Changing a minibinder against a MoaD/ThiS family protein

The target was a MoaD/ThiS family protein from the Terrabacteria group, a member of a family of small sulfur carriers. Its binding site was a patch of strands and loops, with aromatic side chains in the middle and mostly positive charges around the rim.

Target sequence: MNVRVYATLRPIVGGKEAQLTTGAGDTFRQMIEEMITRWPELKREFFDSNGELRSNIHIFLNGRDVRYLGGLDTTIPENADVCIFPPVGGGMPR

Starting binder, 91 residues: QKTEEELKREILRAMNTFLNIMSIAAAYIDEPDESFKYLKKQAEYYFEKIKELYKELGELSDPIDEDLQDMYEFALRLMQNFEEELKEKQQ

This is the structural model for those sequences.
Amino acid sequence: MNVRVYATLRPIVGGKEAQLTTGAGDTFRQMIEEMITRWPELKREFFDSNGELRSNIHIFLNGRDVRYLGGLDTTIPENADVCIFPPVGGGMPR
Amino acid sequence: QKTEEELKREILRAMNTFLNIMSIAAAYIDEPDESFKYLKKQAEYYFEKIKELYKELGELSDPIDEDLQDMYEFALRLMQNFEEELKEKQQ
């Protein structure tokens, strides 16, 4: 699947989108783990020092924040529109 | 008289607040109570603030940075989808 990323995530993934092997039927947890495996710098963008997902990370599924669905255990549907916004304090990409 | 850097910082702060509010408001769109009405008003306030800040930035920086413009377009789409869903659920 393709995941759109914004702001400080763009220089890390090298573009506006991340193309992943994770997709429909998998969880968002699997999606995040694949991203961190490919781009280890994302671990600090997504998780605090306690290993908890940062409260100001927004993972939107079809315009809805997954935090208010099943969290990272949410199943990715067919034809999902997924995007990730990092914390604003992470700076502004060019 | 604000600098381009100051406007970009204000935009990022307003955007962060807007996204936080919208995440919560959209989650409770089916159960509109007083807290939801408050969140809706706050979302509208911060979206208007974002529009004003982008207008000011466009007067100082032409063209506006592509990453900032992409963020604006996402915020606009998010607000439009929220408003459309509200109209469908009018009671």

The binder's first helix lay along target His58, Asp65, Tyr68 and Val88, its third faced target Arg4, Tyr6, Arg10 and Lys16, and both reached target Phe60 and Phe85. Each design below was made from the best one so far, the incumbent, and compared with it. All structures and outcomes were computed predictions, untested by experiment.

Taken on its own, S23A appeared neutral for predicted binding. Binder Ser23, in the first helix, had hydrogen bonded to target His58 and Asp65. Alanine lacks the hydroxyl for those bonds but still rested against target Asp65 and Tyr68, suggesting that the bonds added little.

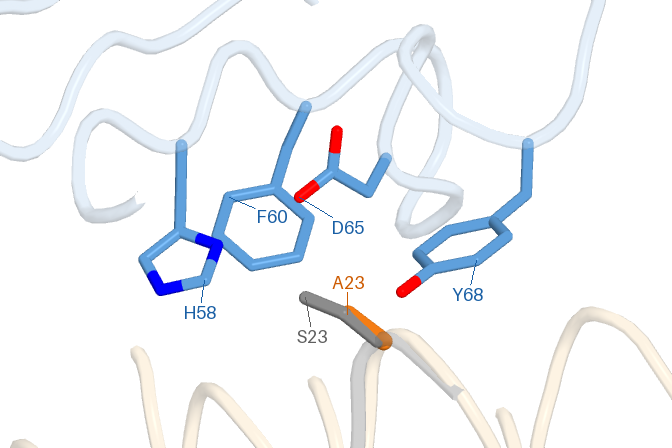
S23A beside target His58, Phe60, Asp65 and Tyr68, with the old side chain gray, the new one orange and target residues blue. The close-ups each come from a single predicted structure, whose polar contacts are dashed; the text follows the consensus of the predictions, so the two can differ.

As for L19H with M71N, the binder ended up with far worse predicted binding. In the first helix, Leu19 had touched target His58, Phe60 and Phe85, whereas histidine reached only Phe85. Asn71, in the third helix, stayed against that same ring, and binder Ser23 lost some contacts. Polar groups probably suited the aromatic patch poorly, though neither change could be blamed alone.

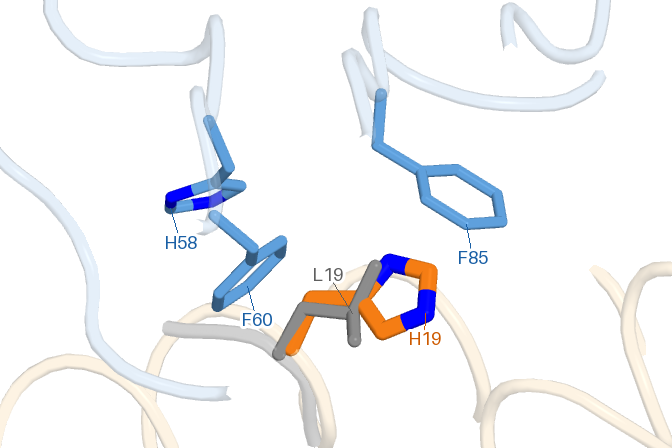
L19H beside target His58, Phe60 and Phe85.

The M71V variant was predicted to engage the target less strongly than the incumbent did. Valine kept methionine's contact with target Phe85 and added target Tyr6, so the contacts did not explain the loss. Its branched shape, less comfortable in a helix, may have contributed.

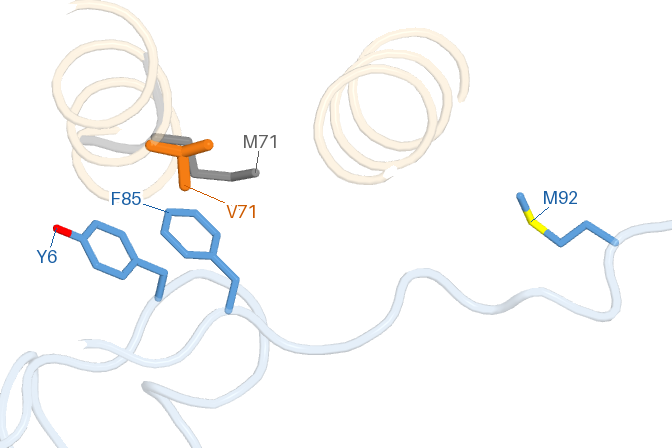
M71V beside target Tyr6, Phe85 and Met92.

Carrying D67N and R77K, both in the third helix, the binder was expected to attach about as firmly as before. Asn67 replaced a salt bridge to target Arg10 with a hydrogen bond, while Lys77 avoided the close approach of like charges between binder Arg77 and target Arg4. The effects may have cancelled, or both may have been small.

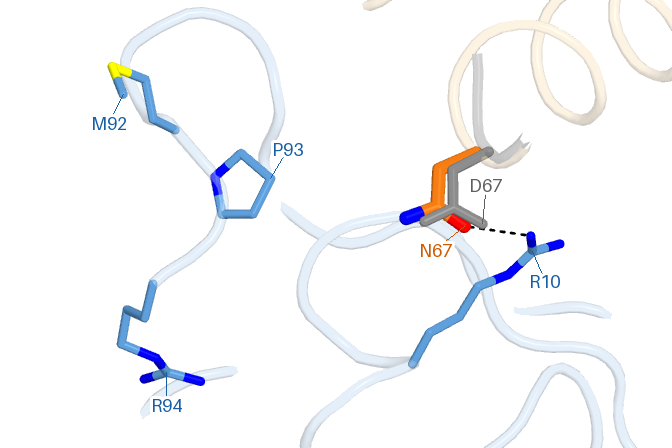
D67N beside target Arg10, Met92, Pro93 and Arg94.

By itself, L12F appeared to leave modelled binding about the same. This first-helix leucine had touched Val88 and Met92 in the target's tail. Phenylalanine touched only Val88, so the larger ring found nothing extra to cover.

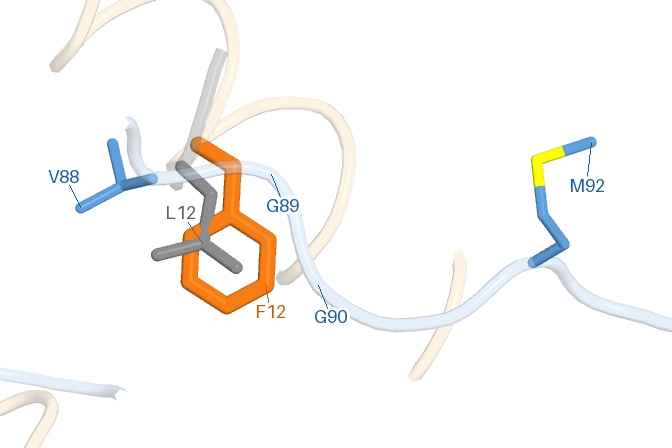
L12F beside target Val88, Gly89, Gly90 and Met92.

As for L12D with A26D, predicted binding ended up worse. Asp12 lay against target Val88 and Gly89. Farther along the helix, Asp26 formed a salt bridge with target Arg64 in place of a backbone hydrogen bond, while binder Ser23 lost touch with target His58 and Tyr68. Aspartate is costly to strip of water and poor at forming helices, which may have outweighed the new charge pair.

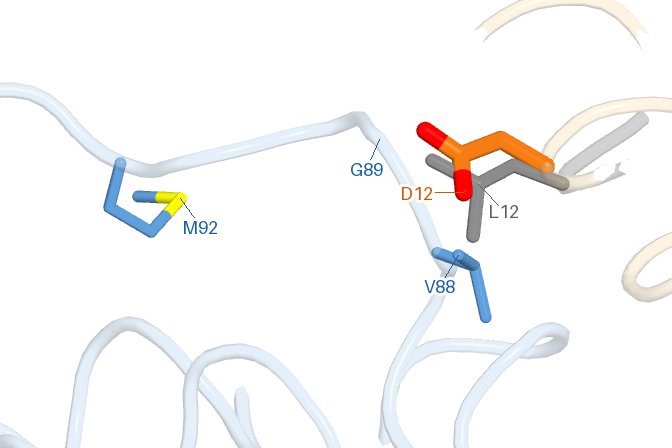
L12D beside target Val88, Gly89 and Met92.

The M71L variant engaged the target less strongly than the incumbent in the prediction. Like valine, leucine touched target Tyr6 and Phe85. Leucine suits helices, however, so a likelier shared explanation was that methionine's flexible, unbranched chain fitted better.

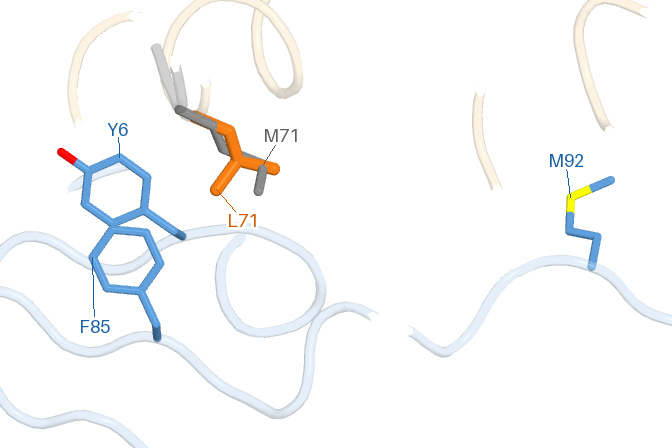
M71L beside target Tyr6, Phe85 and Met92.

Carrying L12K, the binder was predicted to attach with about equal firmness. Lysine lost target Met92 but still lay against Val88, plausibly using its carbon chain while leaving its charge in water.

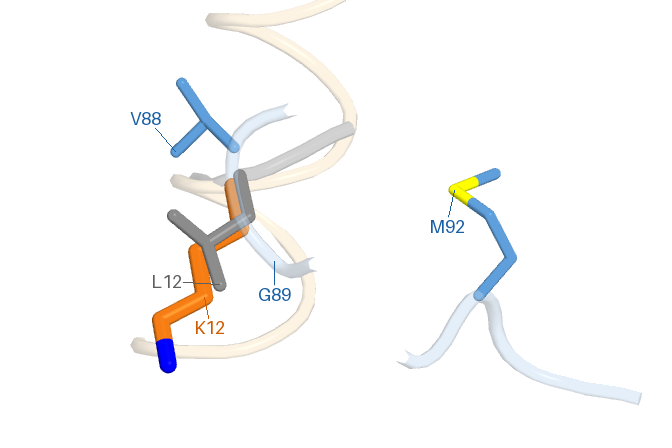
L12K beside target Val88, Gly89 and Met92.

Taken alone, D65Q appeared neutral for computed binding. The binder's own Asp65 sat in a loop, and neither it nor glutamine made lasting contact with the target, which probably made the charge dispensable.

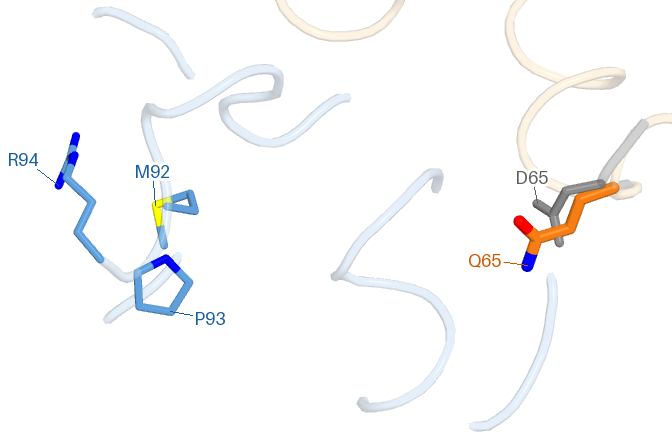
D65Q near target Met92, Pro93 and Arg94.

As for N20S, the binder was modelled as binding about as well as before. Serine preserved this first-helix position's hydrogen bond to target His58. Binder Ser23 lost its own bond to that histidine, at no apparent cost.

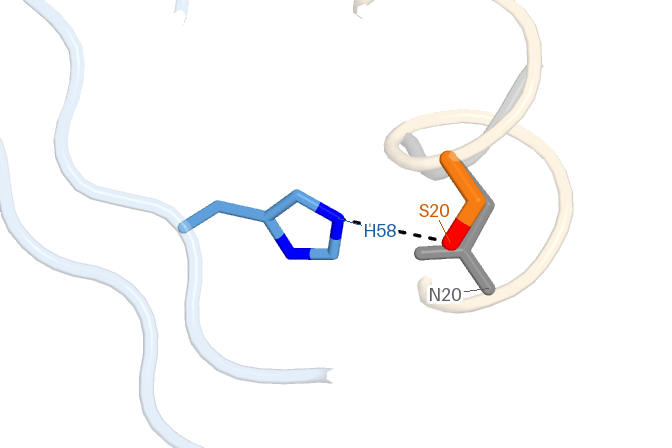
N20S beside target His58.

The variant with S23I and L68K was predicted to engage the target far less strongly than the incumbent. Isoleucine traded serine's hydrogen bonds for wider packing, while binder Leu19, Asn20 and Ile24 lost target Phe60, His58 and Tyr68, respectively. The bulk may have wedged the first helix away. Binder Lys68, in the third helix, stayed off the target but could have disturbed the binder's fold.

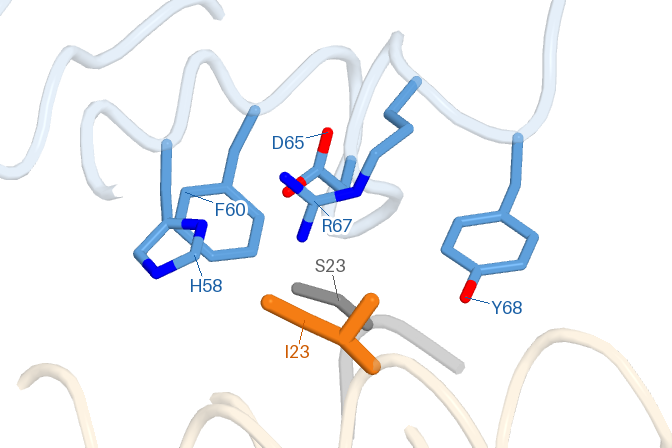
S23I beside target His58, Phe60, Asp65, Arg67 and Tyr68.

Carrying L19Y and L78Y, the binder was expected to attach far less firmly. Tyr19 kept leucine's aromatic partners, and Tyr78, in the third helix, kept target Phe60 but lost Gly63. Binder Ser23 also lost its bond to target His58. These modest differences hardly explained so large a drop, though the added rings may have crowded the interface.

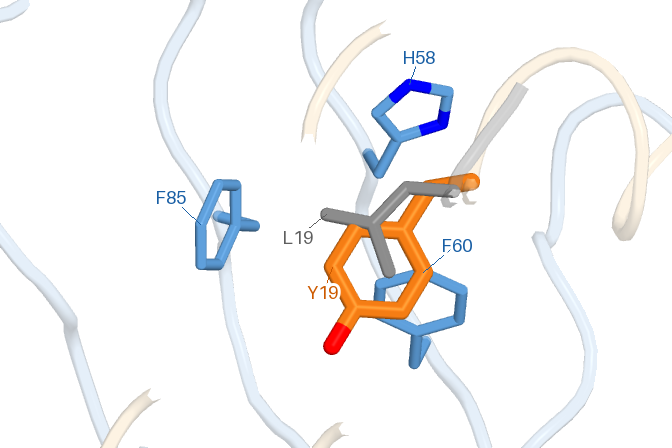
L19Y beside target His58, Phe60 and Phe85.

Taken on its own, S23Y appeared to disfavor predicted binding strongly. Tyrosine lay against target Asp65 and Arg67 without serine's hydrogen bonds. Binder Ile24 came away from target Tyr68, and binder Ala26 lost its backbone bond to target Arg64. Since alanine had been tolerated, size was the likely problem.

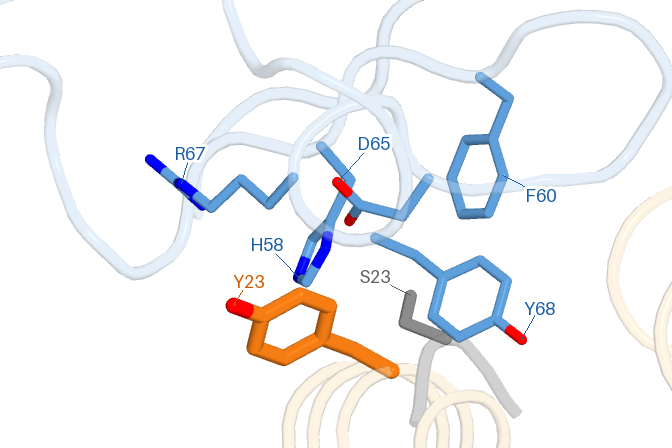
S23Y beside target His58, Phe60, Asp65, Arg67 and Tyr68.

As for F74Y, predicted binding ended up about where it had been. From the third helix, either ring touched target Tyr6, Phe60, Cys83 and Phe85. The added hydroxyl apparently had room but found no partner.

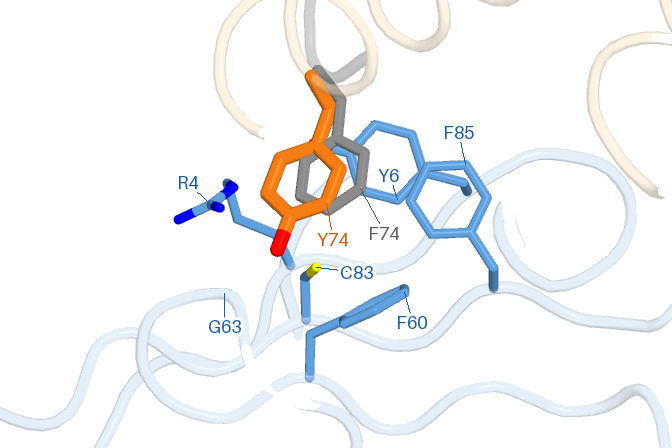
F74Y beside target Arg4, Tyr6, Phe60, Cys83 and Phe85.

The N16G variant was predicted to engage the target more strongly than the incumbent did, and took its place. Binder Asn16, in the first helix, had pressed against target Val88. Glycine only grazed that valine, and binder Leu12 lost contact with it too. Lost contacts did not explain a gain, but removing the side chain may have let the target's tail settle more comfortably.

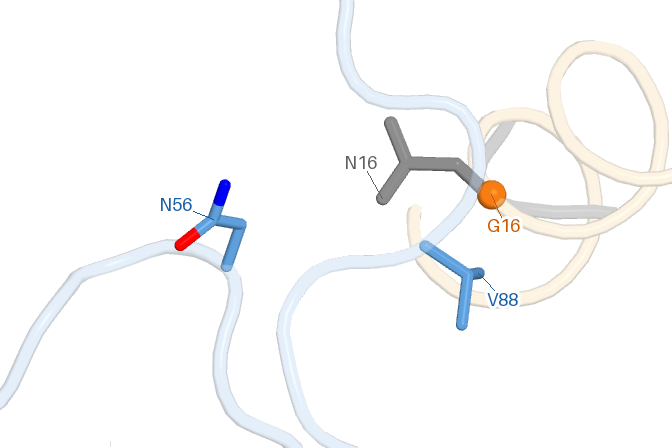
N16G beside target Asn56 and Val88.

Carrying E6Q and F74E on top of N16G, the binder was expected to attach more firmly, and became the incumbent. Glu74 gave up target Phe60 but stayed against Tyr6, Cys83 and Phe85, adding a salt bridge to target Arg4 and a hydrogen bond to Tyr6. Binder Leu19 and Ser23 lost target His58, and Ser23 gained Phe60. Glutamate plausibly suited this border between aromatic patch and positive rim. First-helix position 6 had no lasting target contact before or after, but neither change was tested alone.

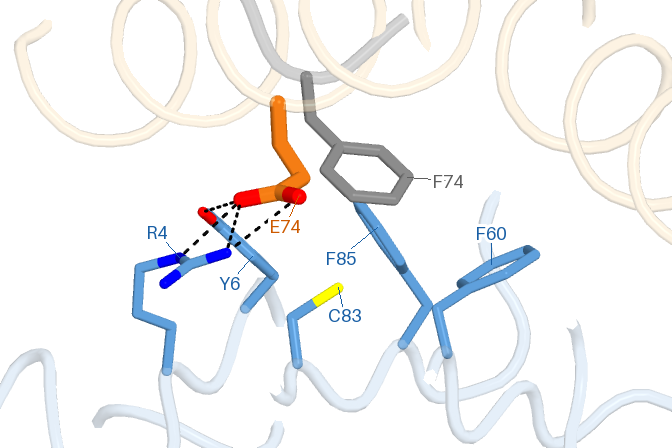
F74E beside target Arg4, Tyr6, Phe60, Cys83 and Phe85.

Added on its own, N20P appeared neutral for predicted binding. Proline rested against target His58 instead of hydrogen bonding to it, and binder Leu19 and Ser23 regained their contacts with that histidine. Those gains may have offset the strain proline usually puts on a helix.

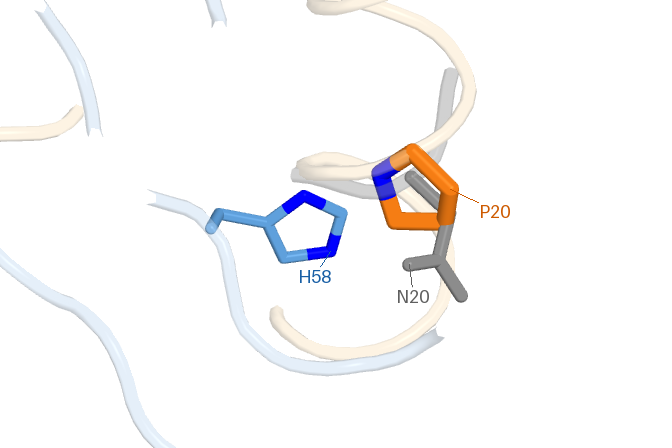
N20P beside target His58.

As for A75M, the binder ended up with much the same computed binding. Neither side chain at this third-helix position held a contact with the target. Binder Met71 and Arg77 picked up contacts with target Tyr6, without evident benefit.

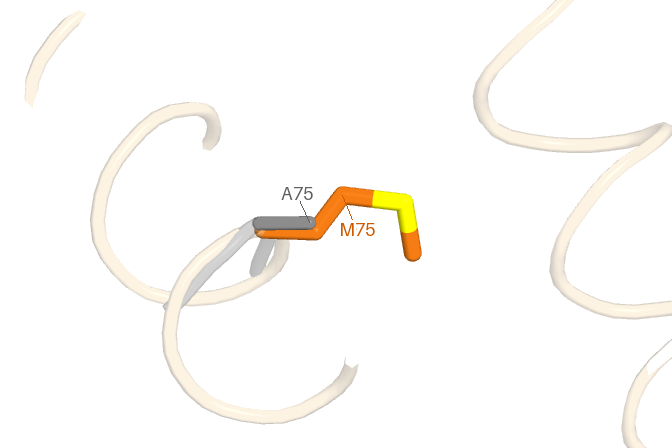
A75M, with no target residue close enough to draw.

The variant with Q69E and A75M was predicted to engage the target less strongly than the incumbent. Met75 now reached target Phe85, and binder Asp67 and Asp70 gained contacts, while binder Ser23 lost target Phe60. Since A75M alone had been neutral, suspicion fell on Q69E or the pairing. Position 69, also in the third helix, stayed off the target, so the contacts gave no clear reason.

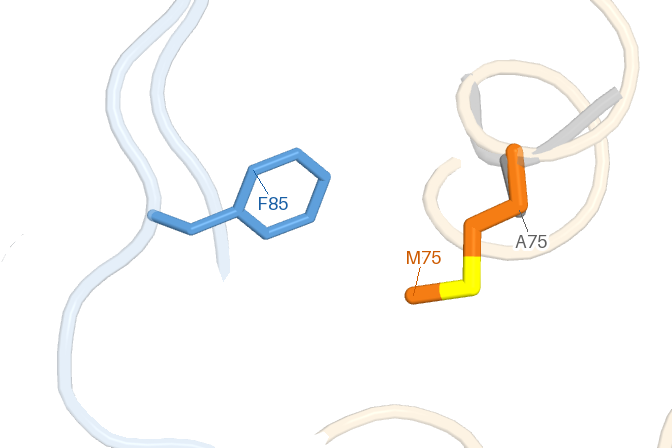
A75M beside target Phe85.

The best design overall carried E6Q, N16G and F74E. It was predicted to bind better than the start, with a confidently modelled interface in which binder Met15 touched target Val88 and the backbones of binder Leu12 and target Gly89 were hydrogen bonded.

Final sequence: QKTEEQLKREILRAMGTFLNIMSIAAAYIDEPDESFKYLKKQAEYYFEKIKELYKELGELSDPIDEDLQDMYEEALRLMQNFEEELKEKQQ

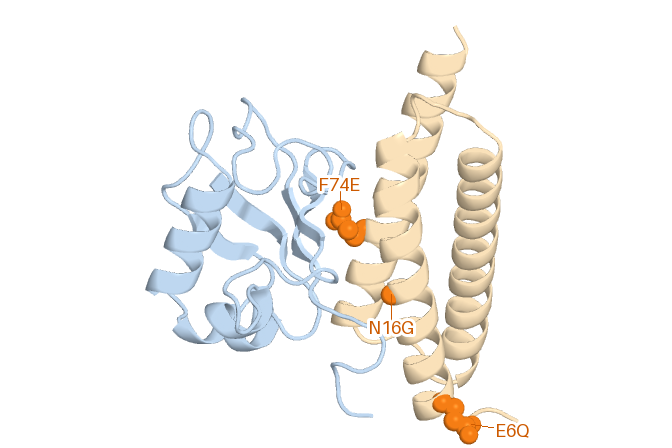
The final complex, with the target pale blue, the binder pale orange and side chains that differ from the start as orange spheres.

Against this target, the predictions favored a hydrophobic center of binder Leu19, Met71 and Leu78 over target Phe60 and Phe85, with methionine preferred to valine or leucine at 71. Acidic side chains met the positive rim: binder Glu66, Asp67 and Asp70 faced target Lys16 and Arg10, binder Glu85 faced target Arg64, and binder Glu74, introduced with Gln6, reached target Arg4 and Tyr6.

Along the binder's first helix, the predictions favored glycine at 16, beside the target's tail, and a small residue such as serine or alanine at 23. Positions 12 and 20 tolerated the single changes tried. The clearest thing to avoid was bulk at 23. Paired changes that put polar or larger residues in the hydrophobic center were also strongly disfavored, and smaller losses came with aspartates at 12 and 26 together and with Glu69 alongside Met75.